# Substitutions in a nanobody modelled against a WGR domain-containing protein

Target, a WGR domain-containing protein from Hyphomicrobiales (possibly a single domain of it): MKIIAIRPAYAGAGKPLLAHFDVELHGSLRLYGLALRKTPDGRLRIIAPNANGKHAATFAPELADEITKAARVALSEGHPAYART

Starting nanobody (VHH, 124 residues): QVQLVESGGGLVQPGGSLRLSCAASGFTSDIYVMAWFRQAPGKEREGVSWLNLILDETTYVDSVKDRFTISRHNANNTVYLQMNMLKPEDTAIYYCAAASLNNRIRPRGKVDYWGQGTQVTVSS

Here is the predicted structure of the unmutated complex.
């Protein structure tokens, strides 16, 4: 999977919303406007795009974890000073 | 335009401490990392410490780990470098740096904004 774009929210320390982002799955499906947020226990979670006041998708747990990891990596790999693989 | 201004440099004896500050102005919503670099005479500029502003995560090169601490002020877009147990080999010009995501797939390792630098000298 591939993160197409990521837009930090800059909500300040302690705020749960970290960024919005767009993702391409399996080279075939693009989702736009996902949210990445931090839960009170410090874990990262994704929220599906909003369509007419409801979530446009739901994700199986394994896929949600993969998308979350990809979004986290995108925020980390853009870091010019990080060593990364 | 983003401007980065360093302060807090100076002369200190070995084993001493200094705290550097970097005040960011003109900050845009796509800045996601702030960092400290340093350049000793005759050497290439090298990264020292990094703060991911979104993930709230810190990274250090091994030579400064457990001696230096990067942090930020919650409200002011000010980043600090607390330098303890300073050694003569830490003598360098220290630069604040910032990187932007700019809404596209990012160039790896690119710094978008540099400060002017502040001199740190560790000497008897």
């Amino acid at each position: 999977m591939k993160i197409i774009a990521i837009r930090p929210a800059y909500a300040g320390a302690g705020k749960p919303l970290l960024a919005h982002f767009d993702v391409e799955l399996h080279g075939s499906l693009r989702l736009y406007g996902l949210a990445l947020r931090k839960t009170p226990d410090g874990r990262l979670r994704i929220i599906a795009p909003n369509a007419n006041g409801k979530h446009a998708a739901t994700f199986a747990p394994e896929l949600a974890d993969e998308i979350t990891k990809a979004a986290r990596v995108a925020l980390s790999e853009g870091h010019p000073a990080y060593a990364r693989t | 335009q983003v401007q980065l201004v360093e302060s807090g440099g100076g002369l200190v004896q070995p084993g001493g401490s200094l705290r550097l500050s970097c005040a960011a102005s003109g900050f845009t919503s796509d800045i996601y990392v702030m960092a400290w670099f340093r350049q000793a005479p005759g050497k290439e500029r090298e990264g020292v410490s990094w703060l991911n502003l979104i993930l709230d995560e810190t990274t250090y090169v091994d030579s400064v780990k457990d001696r230096f601490t990067i942090s930020r002020h919650n409200a002011n877009n000010t980043v600090y470098l607390q330098m303890n147990m300073l050694k003569p080999e830490d003598t360098a010009i220290y630069y604040c740096a910032a990187a932007s995501l700019n809404n596209r797939i990012r160039p790896r390792g690119k710094v978008d904004y540099w400060g002017q630098g502040t001199q740190v000298t560790v000497s008897s």

The starting site included the target's strand residues Pro8 and Leu18, helical Arg72 and Leu75, loop residue Tyr10, and the stretch from Gly78 to Tyr82. All three nanobody binding loops (CDR1 to CDR3) made contact. Numbering is sequential along each chain and follows no antibody scheme.

All structures and outcomes were computed rather than measured. Each mutant was built from and compared with the reference, the best design at that point.

## 1. Thr28Ile + Leu101Pro + Lys110Arg

This mutant ranked far worse than the starting design. In CDR3, Leu101 had rested against target Pro8 and Lys110 had grazed target Pro80, while CDR1 Thr28 had grazed target Tyr10. No reliable binding geometry emerged, possibly because proline restricted the CDR3 backbone.

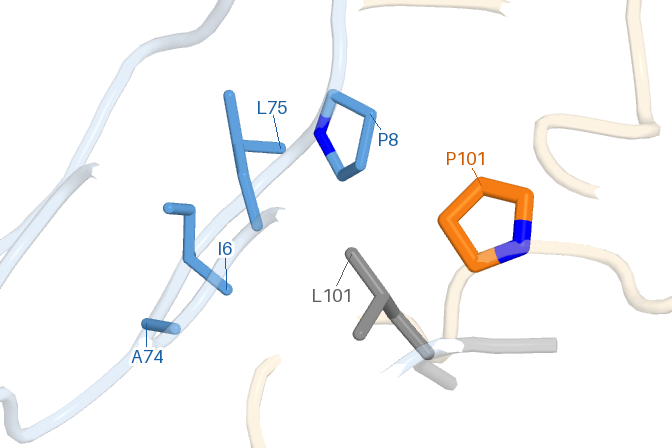
Leu101Pro near target Ile6, Pro8 and Leu75, with the old side chain gray, the new one orange and target residues blue. The close-ups each come from a single predicted structure, whose polar contacts are dashed; some don't hold up in repeat predictions, and the text doesn't count them.

## 2. Ala99Val + Ile105Ser + Val111Ile

Together these CDR3 substitutions were predicted to be harmless, scoring about level with the reference, and were not kept. Position 99 exchanged packing against target Pro80 for a marginal contact with Gly78, and positions 105 and 111 lost faint contacts. A new hydrogen bond from nanobody Tyr32 to the target's Glu77 backbone may have compensated.

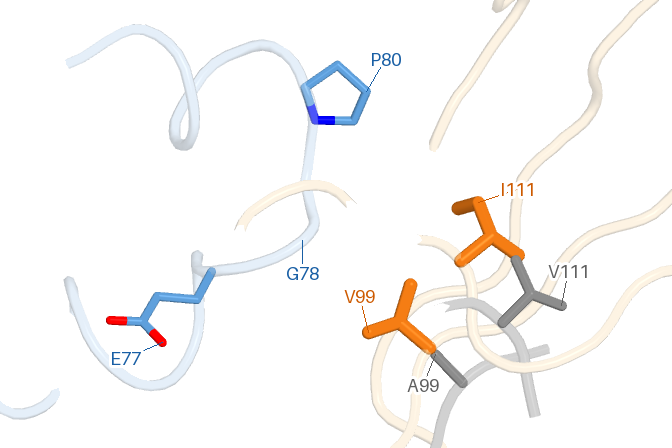
Ala99Val + Val111Ile with target Glu77, Gly78 and Pro80.

## 3. Ser29Gly + Ile31Tyr + Ile54Leu

The modelled interaction became much weaker, and the nanobody's placement was uncertain. CDR1 Ser29 and Ile31 had made backbone hydrogen bonds to target Tyr10, while CDR2 Ile54 had nestled among target Pro8, Tyr10, Leu18 and Leu75. Altered CDR1 geometry or different branching at 54 could have spoiled this fit.

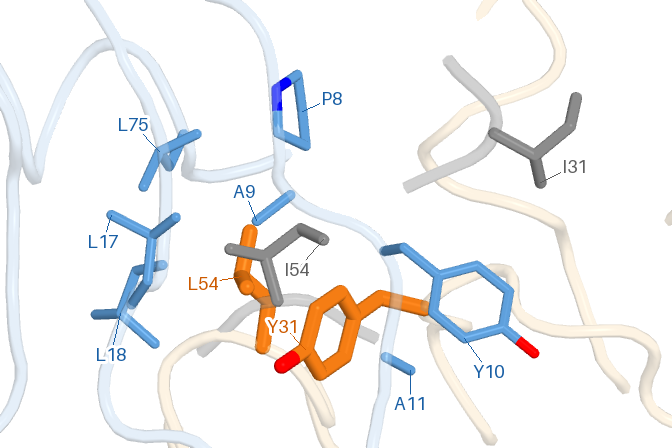
Ile31Tyr + Ile54Leu beside target Pro8, Tyr10, Leu18 and Leu75.

## 4. Ile54Leu + Asp56Gln + Gly109Arg

This combination scored below the reference and gave no dependable pose. CDR2 Asp56 had only brushed target Lys38, as had CDR3 Gly109 target His79 and Pro80. Ile54 had the most packing to lose, which suggested, without isolating the effect, that leucine fitted its hydrophobic patch less well.

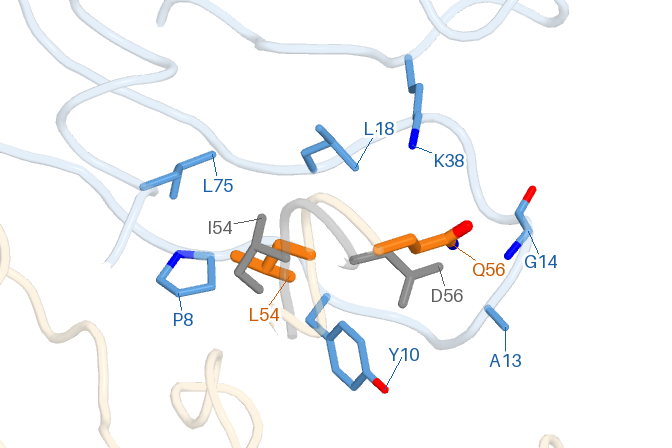
Ile54Leu + Asp56Gln with target Pro8, Tyr10, Leu18, Lys38 and Leu75.

## 5. Val33Ser + Leu55Asn + Arg108His

These substitutions were predicted to be very harmful, leaving the pose unresolved. CDR1 Val33 had contacted target His79 and Pro80, CDR2 Leu55 had lain against target Arg72 and Leu75, and CDR3 Arg108 had skimmed target Glu77. The polar replacements at 33 and 55 plausibly sacrificed nonpolar packing.

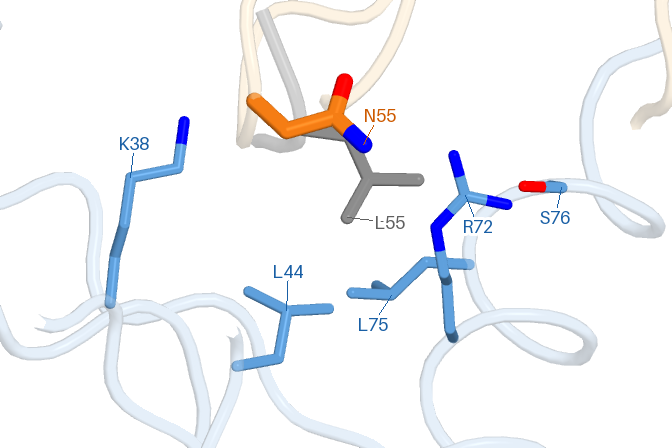
Leu55Asn, laid onto the reference pose, near target Lys38, Arg72 and Leu75.

## 6. Asp30Ala + Tyr32Leu + Asp56Glu

This mutant ranked better and became the reference. In CDR2, Glu56 formed a salt bridge with target Lys38, packed against Ala13 and hydrogen-bonded to the Gly14 backbone, probably because its extra methylene extended the carboxylate's reach. In CDR1, Leu32 kept contact with target Leu75 but gave up tyrosine's interactions with Tyr10, Gly78 and His79. Position 30 stayed peripheral. The individual contributions were not separated.

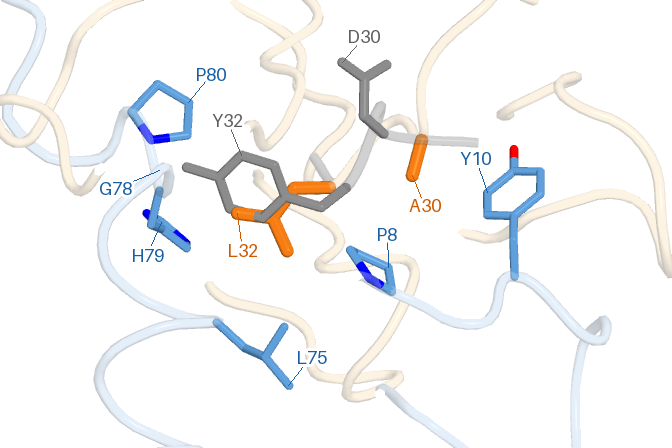
Asp30Ala + Tyr32Leu beside target Tyr10, Leu75, Gly78 and His79.

## 7. Ser29Pro + Ala99Phe + Val111Pro

The modelled interaction grew stronger, and all three substitutions were carried forward. CDR1 Ser29 had by now disengaged, whereas Pro29 lay against target Tyr10 and restored the backbone hydrogen bond, perhaps by stiffening the loop. The pose shifted: CDR3 Phe99 and Pro111 made no persistent contacts, and packing from nanobody positions 111 and 50 onto target Pro80 and His79, respectively, was lost.

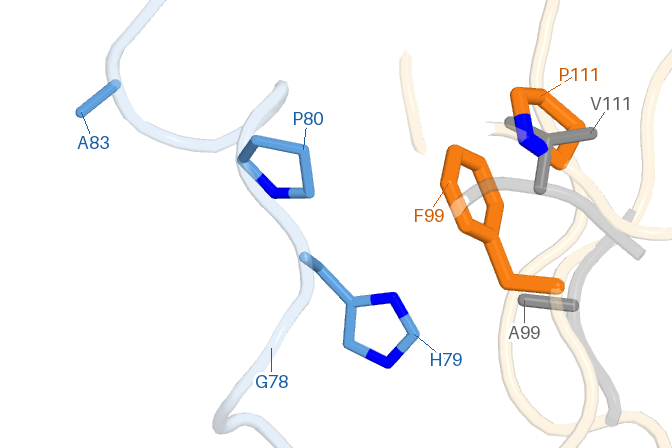
Ala99Phe + Val111Pro with target Gly78, His79, Pro80 and Ala83.

## 8. Leu55Phe + Gly109Leu

The pair scored far below the reference and could not be placed reliably. CDR2 Leu55 had packed against target Arg72 and Leu75 and made a backbone hydrogen bond to Lys38, while CDR3 Gly109 had no lasting contact. Phenylalanine may have crowded the helix, although losing glycine could also have distorted CDR3.

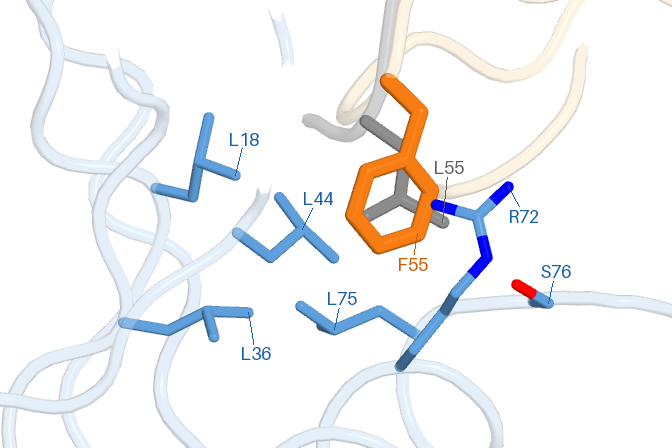
Leu55Phe among target Leu18, Leu44, Arg72 and Leu75.

## 9. Ala30Gly + Ile54Arg + Glu56Tyr

This mutant ranked far worse, with no trustworthy pose. In CDR2, arginine introduced a charge where Ile54 had met the hydrophobic patch, and tyrosine removed the carboxylate paired with target Lys38. Either could explain the result, whereas CDR1 Ala30 had scarcely reached target Tyr10.

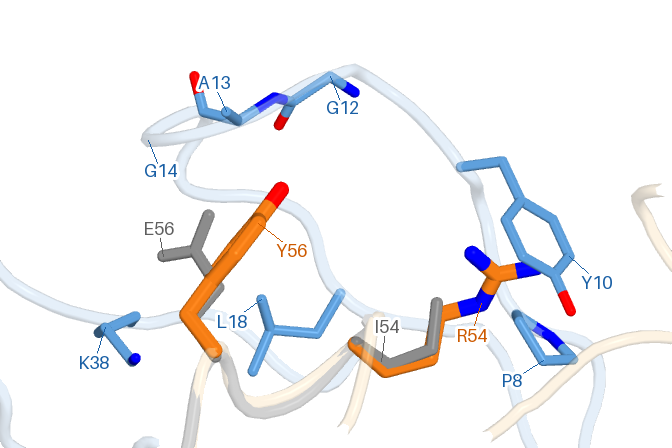
Ile54Arg + Glu56Tyr, laid onto the reference pose, near target Pro8, Tyr10, Gly14, Leu18 and Lys38.

## 10. Val33Tyr + Ile105Ser

The pair was predicted to be helpful and was retained. CDR1 position 33 moved from target His79 to Ser76, packing against it and hydrogen-bonding to its backbone. In CDR3, Ser105 lost isoleucine's contact with target Glu77, but in the shifted pose nanobody Arg106 packed there and hydrogen-bonded to the target's Ala74 and Glu77 backbones. Part of the gain may therefore have been indirect.

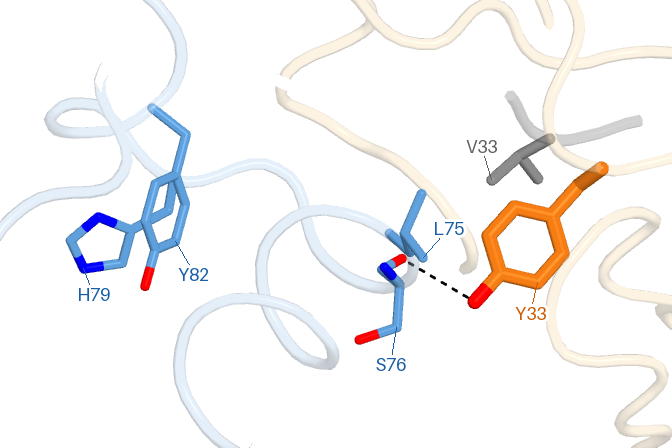
Val33Tyr beside target Leu75, Ser76, His79 and Tyr82.

## 11. Leu32Phe + Glu56Asp + Leu101Tyr

These substitutions greatly weakened the modelled interaction. CDR1 position 32 moved from target Leu75 to Gly78, and the shorter CDR2 Asp56 lost the hydrogen bond to target Gly14. CDR3 Tyr101 kept target Ile6 but lost Pro8. The pose shifted, and nanobody Arg106 lost its hold on target Ala74 and Glu77, suggesting that side-chain size mattered even where general chemistry was conserved.

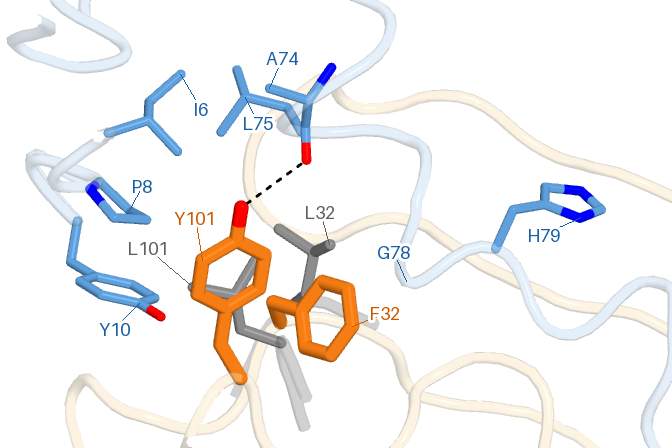
Leu32Phe + Leu101Tyr with target Ile6, Pro8, Leu75 and Gly78.

## 12. Phe27Arg + Tyr33Trp + Asn102Tyr

This mutant scored above the reference and replaced it. CDR1 Trp33, like tyrosine an aromatic hydrogen-bond donor, preserved the packing and backbone bond at target Ser76. Positions 27 (CDR1) and 102 (CDR3) had no stable contacts before or after. Nanobody Leu55 and Pro107 gained packing against target Ser76 and Glu77, respectively, suggesting a closer fit that could not be assigned to one substitution.

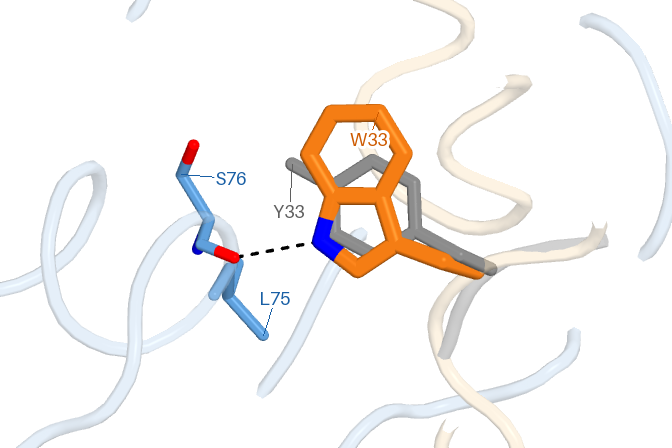
Tyr33Trp beside target Leu75 and Ser76.

## 13. Ile54Thr + Asn103Gln + Arg104Leu

The combination was predicted to be strongly harmful, and its geometry was uncertain. Threonine kept the branching of CDR2 Ile54 but was smaller and polar, probably a poor match for the hydrophobic patch. CDR3 may also have contributed, since Arg104 had rested on target Ala83 and Asn103 had grazed target Gly78.

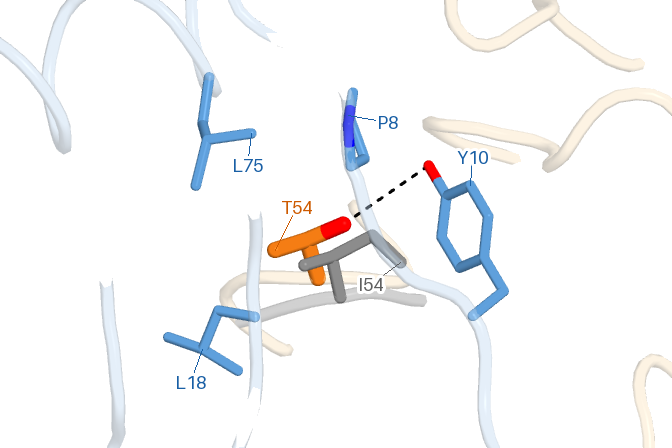
Ile54Thr among target Pro8, Tyr10, Leu18 and Leu75.

## 14. Trp33Phe + Asn52Gly + Arg104Leu

This mutant fell far below the reference and lacked a credible pose. The side chains of CDR1 Trp33 and CDR2 Asn52 had hydrogen-bonded to the backbones of target Ser76 and Leu75, respectively. Neither replacement could do so, a likely cost, although CDR3 Arg104, which had contacted target Ala83, was also replaced.

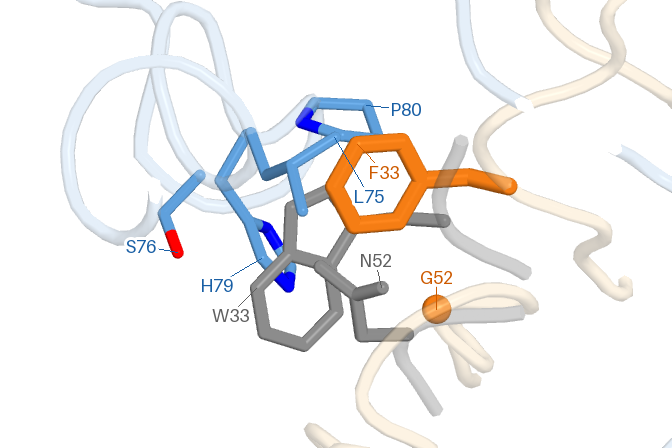
Trp33Phe + Asn52Gly with target Leu75, Ser76, His79 and Pro80.

## 15. Trp33Tyr + Glu56Asn

The pair ranked worse. CDR1 Tyr33 maintained the interactions with target Ser76, although nanobody Leu55 lost its packing there. In CDR2, the shorter, neutral Asn56 lost both the salt bridge to target Lys38 and the hydrogen bond to Gly14. That loss was a plausible cause, but the smaller ring at 33 may have shared in it.

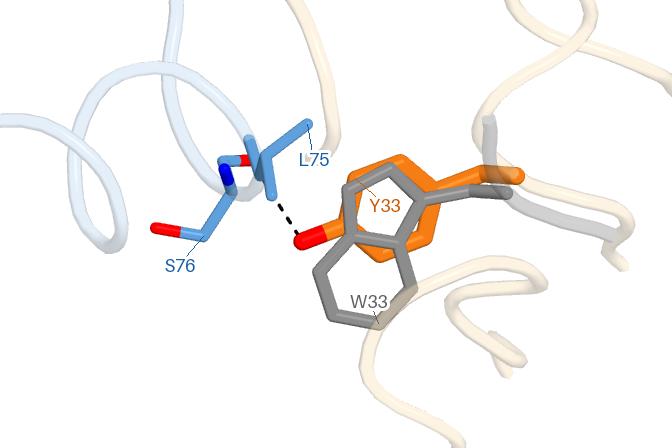
Trp33Tyr near target Leu75 and Ser76.

## 16. Leu32Asp + Glu56Asn + Asn103Arg

The modelled interaction was far weaker, with no well-defined arrangement. Aspartate placed a charge where CDR1 Leu32 had met target Leu75, and CDR2 Asn56 removed the acidic partner of target Lys38. Both seemed likelier causes than the change at CDR3 Asn103, which had only skimmed target Gly78.

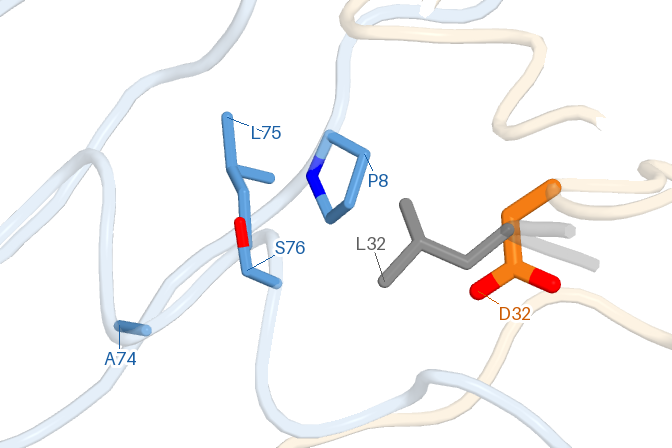
Leu32Asp with target Pro8, Ala74, Leu75 and Ser76.

## 17. Pro29Ile + Trp33Glu + Glu57Gln

This mutant scored far below the reference, and its placement was unreliable. In CDR1, Glu33 removed the ring that had covered target Ser76, while Pro29 had retained only slight contact with target Tyr10. CDR2 Gln57 lacked the charge for the salt bridge to target Arg72. Losing the ring, the charge or both could account for the decline.

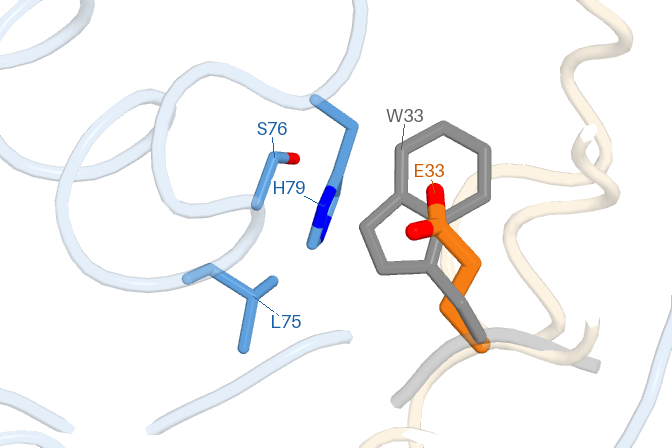
Trp33Glu beside target Leu75, Ser76 and His79.

## Final design and interface preferences

Mutant 12 was the best overall, ranking far better than the start, with a confidently predicted interface. It carried Phe27Arg + Ser29Pro + Asp30Ala + Tyr32Leu + Val33Trp + Asp56Glu + Ala99Phe + Asn102Tyr + Ile105Ser + Val111Pro.

Final sequence: QVQLVESGGGLVQPGGSLRLSCAASGRTPAILWMAWFRQAPGKEREGVSWLNLILEETTYVDSVKDRFTISRHNANNTVYLQMNMLKPEDTAIYYCAAFSLYNRSRPRGKPDYWGQGTQVTVSS

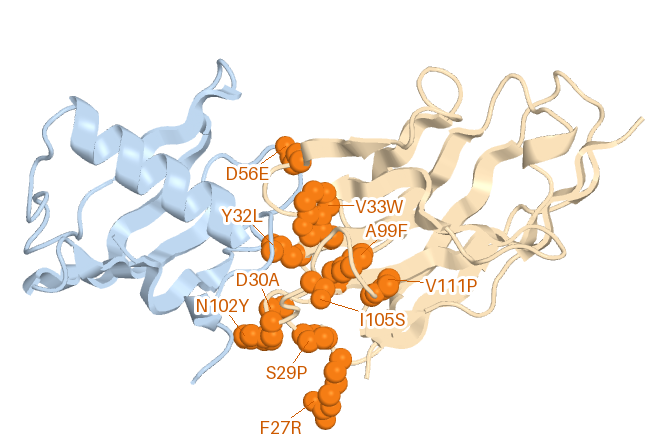
The final complex, with the target pale blue, the nanobody pale orange and side chains differing from the start as orange spheres.

The predictions favored an aliphatic core of nanobody Leu32, Ile54 and Leu55 around target Leu75, with Leu101 against target Ile6 and Pro8. Beside it, they favored glutamates at 56 and 57, paired with target Lys38 and Arg72. An aromatic donor at 33, Asn52 and Arg106 hydrogen-bonded to the target backbone from Ala74 to Gly78, while the backbone of nanobody Ile31 held target Tyr10.

Because substitutions came in groups, preferences at single positions remained inferences. The predictions argued against replacing Ile54, even with leucine, shortening or neutralizing Glu56, and removing the hydrogen-bonding groups at 33 and 52. They also disfavored proline or tyrosine at 101, and phenylalanine or small polar or charged side chains at 32 and 55.